Biochemist: What is the target, and where does the binder sit?

Structural biologist: It is a heavy metal transporter from Hyphomicrobiales, or possibly one domain of it. The site spans two helical stretches and their neighbouring loops.

Biochemist: Here is the target sequence: MKRKENPMTTTTFTVPDMTCAHCEKTIRGAVSDALPGADVTIDLAAHSVTIDGDAAKAEEAMREAGYSPERAG

And the starting minibinder, 88 residues long: SDEEAERIAEEIYRDFLRNRREKYRELIERAKSKEEAHKVANKAAKKYVEELKRKRGELSEKTLIDVFNILKSFLYQFVKAILRAKAQ

Predicted starting complex, target first:
Amino acid sequence: MKRKENPMTTTTFTVPDMTCAHCEKTIRGAVSDALPGADVTIDLAAHSVTIDGDAAKAEEAMREAGYSPERAG
Amino acid sequence: SDEEAERIAEEIYRDFLRNRREKYRELIERAKSKEEAHKVANKAAKKYVEELKRKRGELSEKTLIDVFNILKSFLYQFVKAILRAKAQ
Repeated sequence: MKRKENPMTTTTFTVPDMTCAHCEKTIRGAVSDALPGADVTIDLAAHSVTIDGDAAKAEEAMREAGYSPERAG
Repeated sequence: SDEEAERIAEEIYRDFLRNRREKYRELIERAKSKEEAHKVANKAAKKYVEELKRKRGELSEKTLIDVFNILKSFLYQFVKAILRAKAQ
């Protein structure tokens, strides 16, 4: 199982205003631009974004795209 | 559909850009910070979607929600551009 190769930086956000494919595309692009090479996993049905990387930068990128991320939990 | 919601949001945003001085002057004048910009964009998007719902009663609730969230993101980008211009 390969998801544990870099386990120290995985963070999950809930993004309630990410409701469609366009929203997902916008968020994925914003996070990828801010964190090149980071793994981004999005579950649109659950409104969740999981980042293997700098959580603060990812959160800022989503807010700069006009979305409202919150730490899961 | 997602494509329909995106097209509708783009049309509303295009109309907003053509008429921004007449409809949303307070948006331009009240944007003081990124946090305020988000709130103002949210409020403006709500007003547009309420009008859309009245004009297009056949649109599903999912489509209206999707239009709202896409349009909110577009309007936030507009308000950020205003904040940047005011800093000059």

How do they meet?

Structural biologist: The binder's helix 3 lies across the site. Helix 1 reaches target Cys20, Ala21 and His22, and helix 2 reaches target Glu64 and Gly66. All structures and effects on binding are computed rather than measured, reflecting how a prediction model judges the interface.

Biochemist: The starting design is our reference, the best so far. What does Y76R do in round one?

Structural biologist: It ranks far worse. Tyr76, on binder helix 3, rests against target Glu64 and Gly66; with arginine, the binder cannot be placed reliably. A flexible, charged chain may be a poor replacement for a flat ring, even beside an acid.

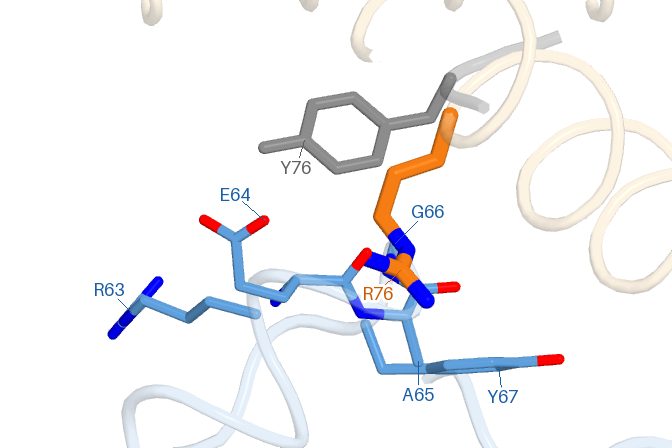
Y76R is laid onto the earlier pose near target Glu64 and Gly66, with the old side chain gray, the new one orange and target residues blue. Only one of the repeated predictions is pictured each time, with dashes for its possible hydrogen bonds; the text counts only contacts that most of the models share.

Biochemist: And E6H with I65H?

Structural biologist: A large predicted loss. Binder Glu6, on helix 1, hydrogen-bonds to target His22, while binder Ile65, on helix 3, touches target Thr19. The variant's placement is uncertain, and neither substitution can be blamed alone.

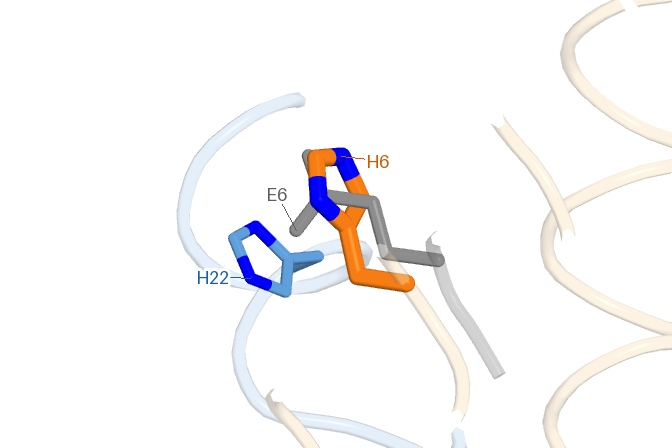
E6H is shown beside target His22.

Biochemist: What about K34L?

Structural biologist: It ranks worse. Lys34, on binder helix 2, forms a salt bridge with target Glu64. Leucine cannot pair charges, which may be why no dependable complex emerges.

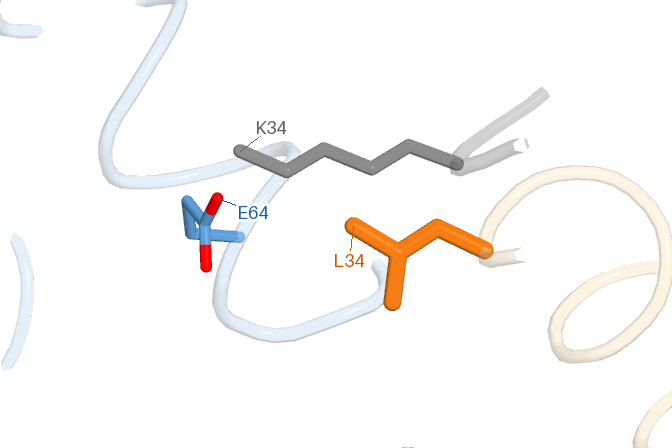
K34L appears with target Glu64.

Biochemist: How does I70R fare?

Structural biologist: It is expected to be a much weaker binder. Ile70, on binder helix 3, nestles against target Cys20 and His22. Arginine is probably too long and polar for that spot, though its own pose is unresolved.

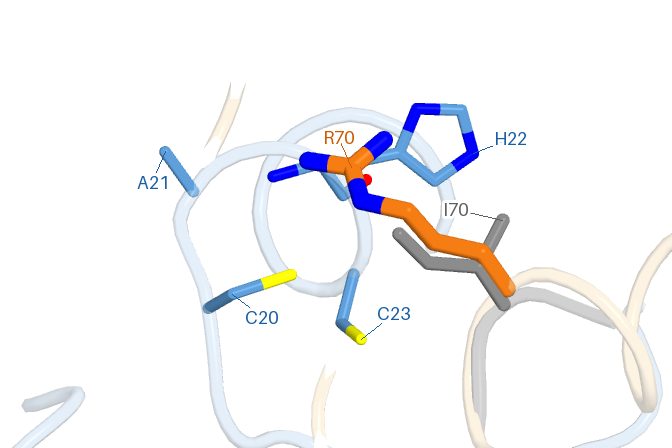
I70R is laid onto the earlier pose near target Cys20 and His22.

Biochemist: What happens with Y76D?

Structural biologist: The predicted effect is strongly negative, with no trustworthy pose. Aspartate removes the binder's ring from target Glu64 and Gly66 and may repel the glutamate. Since arginine also fares badly, lost ring packing is a plausible common cause.

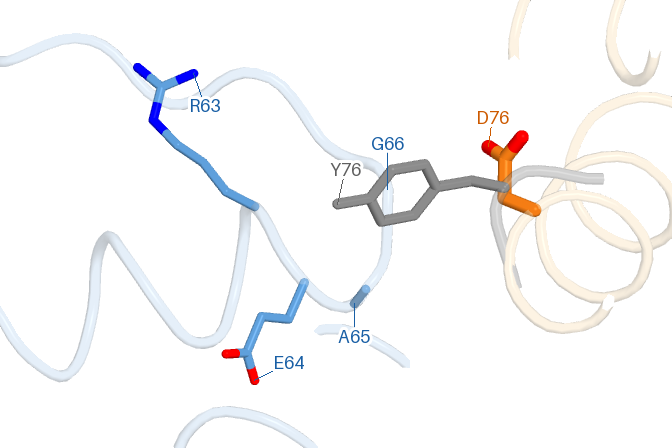
Y76D is shown with target Glu64 and Gly66.

Biochemist: And D66N, N69E and K72R together?

Structural biologist: They are predicted to destabilize the complex greatly. On binder helix 3, Asp66 and Asn69 hydrogen-bond to target Thr19, and Asn69 also to the backbone of target Asp17. Binder Lys72 pairs with Asp17 and bonds to the backbone of target Gly66. The variant has no reliable placement, suggesting that this network needs particular lengths and charges, but the individual effects are inseparable.

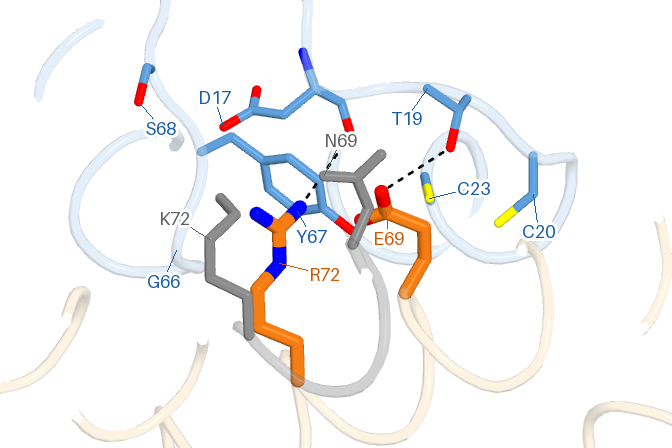
N69E and K72R appear near target Asp17, Thr19 and Gly66.

Biochemist: What about D2Y with E6S?

Structural biologist: That pair ranks far worse. On binder helix 1, Asp2 touches target Cys20 and bonds to the backbone of target Ala21, while Glu6 bonds to target His22. Removing both acids may loosen this helix's hold, but the new arrangement is too uncertain to tell.

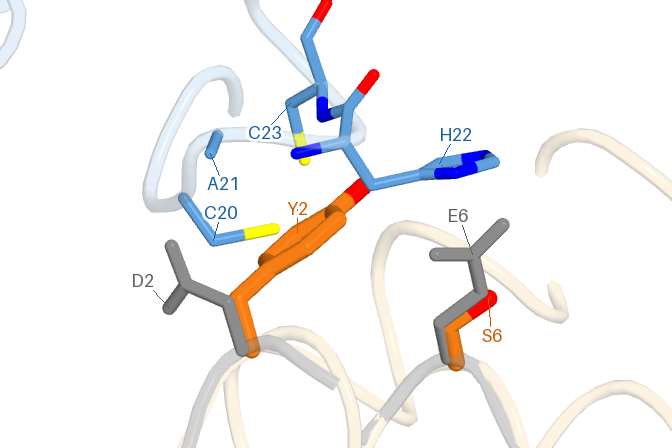
D2Y and E6S are laid onto the earlier pose near target Cys20, Ala21 and His22.

Biochemist: What do A44I, K47I and T63E do?

Structural biologist: They bring a predicted gain, and this variant becomes the reference. Binder positions 44 and 47 lie on helix 2, and 63 on helix 3. None consistently touches the target before or after, so contacts do not explain the result.

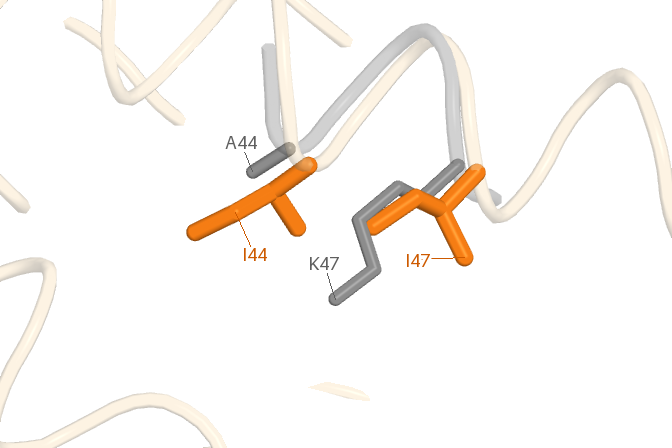
A44I and K47I are shown, with no target residue close enough to draw.

Biochemist: And I8L with E10F?

Structural biologist: The predicted effect is positive, and both are carried forward. Neither original residue on binder helix 1 makes a steady target contact, nor does Leu8. Phe10, however, settles against target His22, and binder Arg84 gains a salt bridge with target Glu64. An aromatic ring plausibly suits the histidine, though this round does not isolate its contribution.

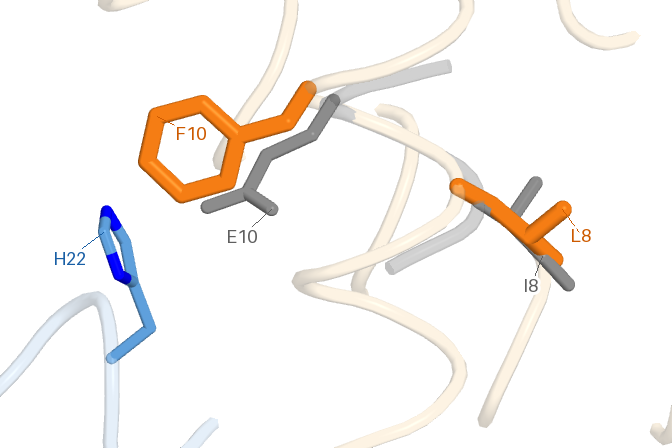
E10F and I8L appear with target His22.

Biochemist: How does H38R fare?

Structural biologist: It is predicted to stabilize the complex and joins the reference. His38, on binder helix 2, touches target Gly66 and hydrogen-bonds to its backbone. Arg38 bonds instead to the backbone of target Arg63. Its longer reach may give a better approach to a carbonyl near the end of that target helix.

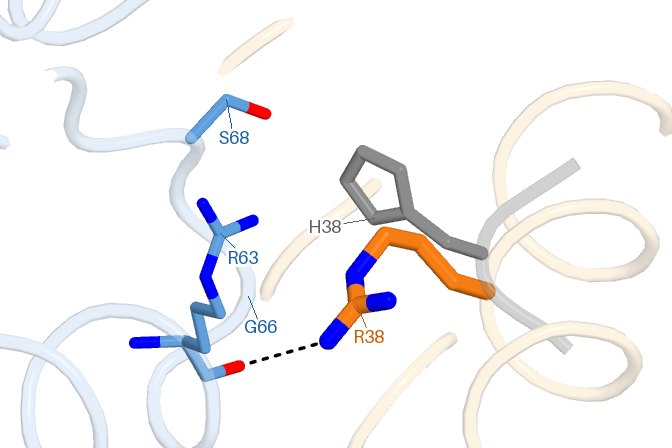
H38R is shown near target Arg63 and Gly66.

Biochemist: What happens with K62R and K72H?

Structural biologist: A large predicted loss follows. On binder helix 3, Lys62 bonds to the backbone of target Thr19, a residue that Arg62 only grazes. Binder His72 keeps the backbone bond to target Gly66 but loses lysine's packing and salt bridge with target Asp17, probably being too short and mostly uncharged. Either substitution could be responsible.

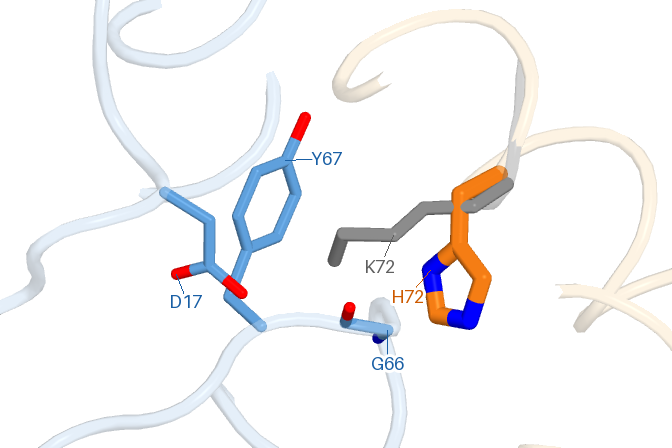
K72H appears with target Asp17, Gly66 and Tyr67.

Biochemist: And K34R?

Structural biologist: It ranks far worse. Binder Arg34 keeps the salt bridge to target Glu64 and adds one to target Glu60, but no longer lies snugly against Glu64. With leucine also unfavorable, lysine's combination of fit and charge may matter, though the contacts hardly explain so large a drop.

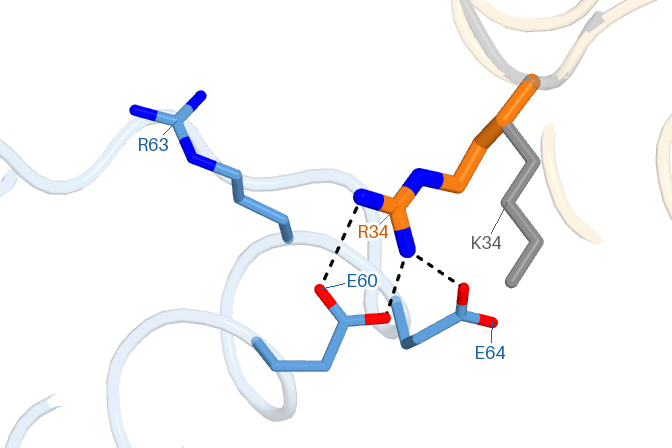
K34R is shown with target Glu60 and Glu64.

Biochemist: What does Y76H do?

Structural biologist: That variant is expected to be a weaker binder. Binder His76 still touches target Gly66 and bonds to the backbone of target Arg63, while binder Asn69 gains a backbone hydrogen bond to target Tyr67. Packing against target Glu64 disappears, however. All three replacements suggest that tyrosine's broad ring fits best here.

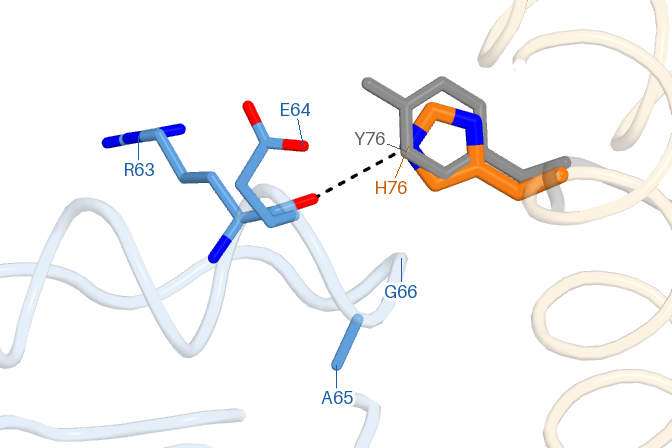
Y76H appears near target Arg63, Glu64 and Gly66.

Biochemist: How about I65T with N69F?

Structural biologist: The predicted effect is strongly negative, and the binder's position becomes uncertain. Threonine offers less nonpolar surface to target Thr19 than binder Ile65 does. Phenylalanine's side chain cannot replace binder Asn69's hydrogen bonds to target Asp17 and Thr19, and may crowd that loop. Their shares of the loss are unknown.

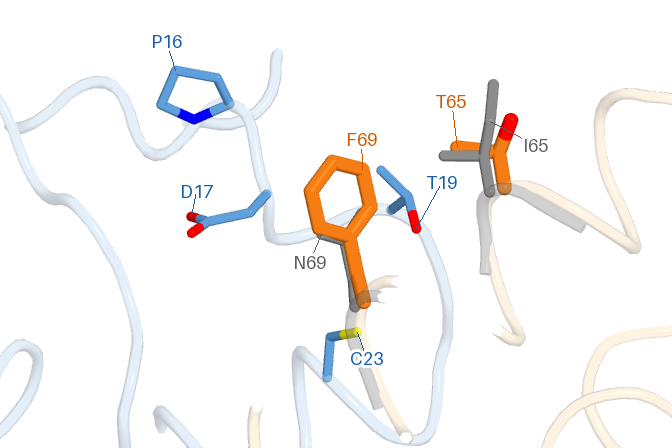
N69F and I65T are shown near target Asp17 and Thr19.

Biochemist: And D2T, D66V and I70T?

Structural biologist: Together they rank far worse, without a credible pose. Binder Asp2, Asp66 and Ile70 all touch target Cys20 in the reference. Valine cannot keep the side-chain hydrogen bond to target Thr19, and Thr70 may cover target Cys20 and His22 less well, but no single cause is isolated.

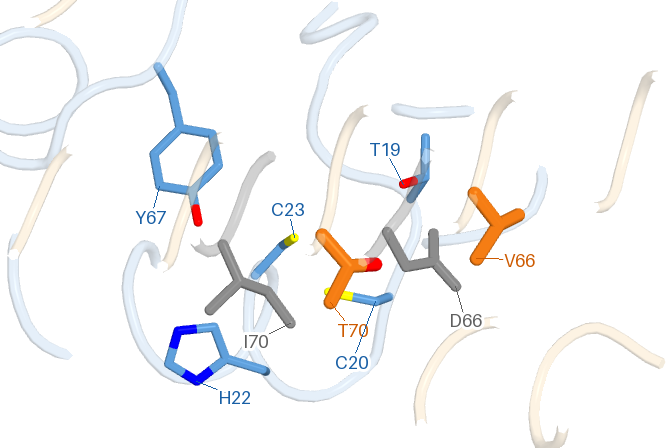
I70T and D66V appear near target Thr19, Cys20 and His22.

Biochemist: What about D66I?

Structural biologist: It is predicted to destabilize the complex greatly. Binder Ile66 still rests on target Thr19 and Cys20 but loses the hydrogen bond to Thr19. Helix 1 is affected too: binder Asp2 loses its contact with target Cys20 and its bond to Ala21, and binder Glu6's bond moves from the side chain of target His22 to its backbone. Packing alone seems insufficient at position 66.

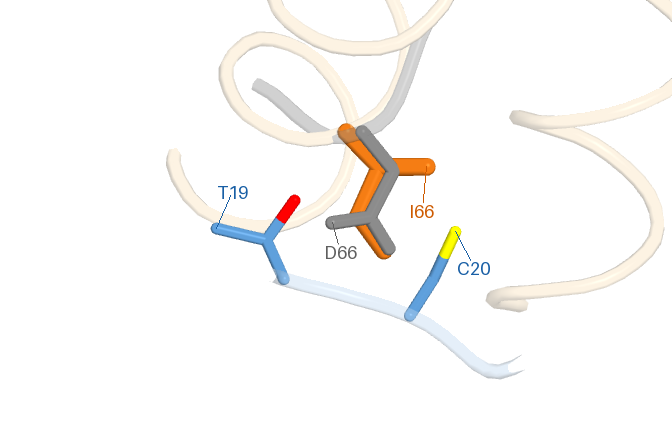
D66I is shown with target Thr19 and Cys20.

Biochemist: Which design is best overall?

Structural biologist: The one carrying I8L, E10F, H38R, A44I, K47I and T63E. It ranks far better than the start, and its interface is confidently predicted. Its sequence is: SDEEAERLAFEIYRDFLRNRREKYRELIERAKSKEEARKVANKIAKIYVEELKRKRGELSEKELIDVFNILKSFLYQFVKAILRAKAQ

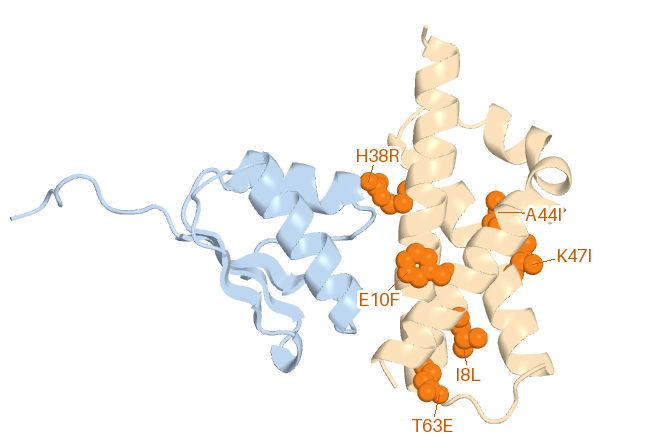
The final complex shows the target in pale blue and the binder in pale orange, with side chains that differ from the start as orange spheres.

Biochemist: So what does this target want from a binder?

Structural biologist: The predictions favor a helix 3 that meets the target's Asp17 and Thr19 loop with short polar side chains, Asp66 and Asn69, flanked by Lys62, Ile65 and the charge-pairing Lys72. Around target Cys20 and His22, they favor the binder's nonpolar Ile70 and acidic Asp2 and Glu6, with the rings of Phe10 and Phe74 against the histidine.

From target Arg63 to Gly66, the preferred binder residues are Tyr76 for its broad ring, Lys34 for its salt bridge and Arg38 for its backbone bond. Binder Ser73, Gln77 and Lys80 also bond to the backbone there, though they, like Phe74, are untested.

The predictions argue against replacing hydrogen-bonding residues with nonpolar ones, putting charge at binder positions 70 or 76, and assuming that arginine can stand in for lysine. An extra salt bridge or hydrogen bond need not help when existing packing is lost.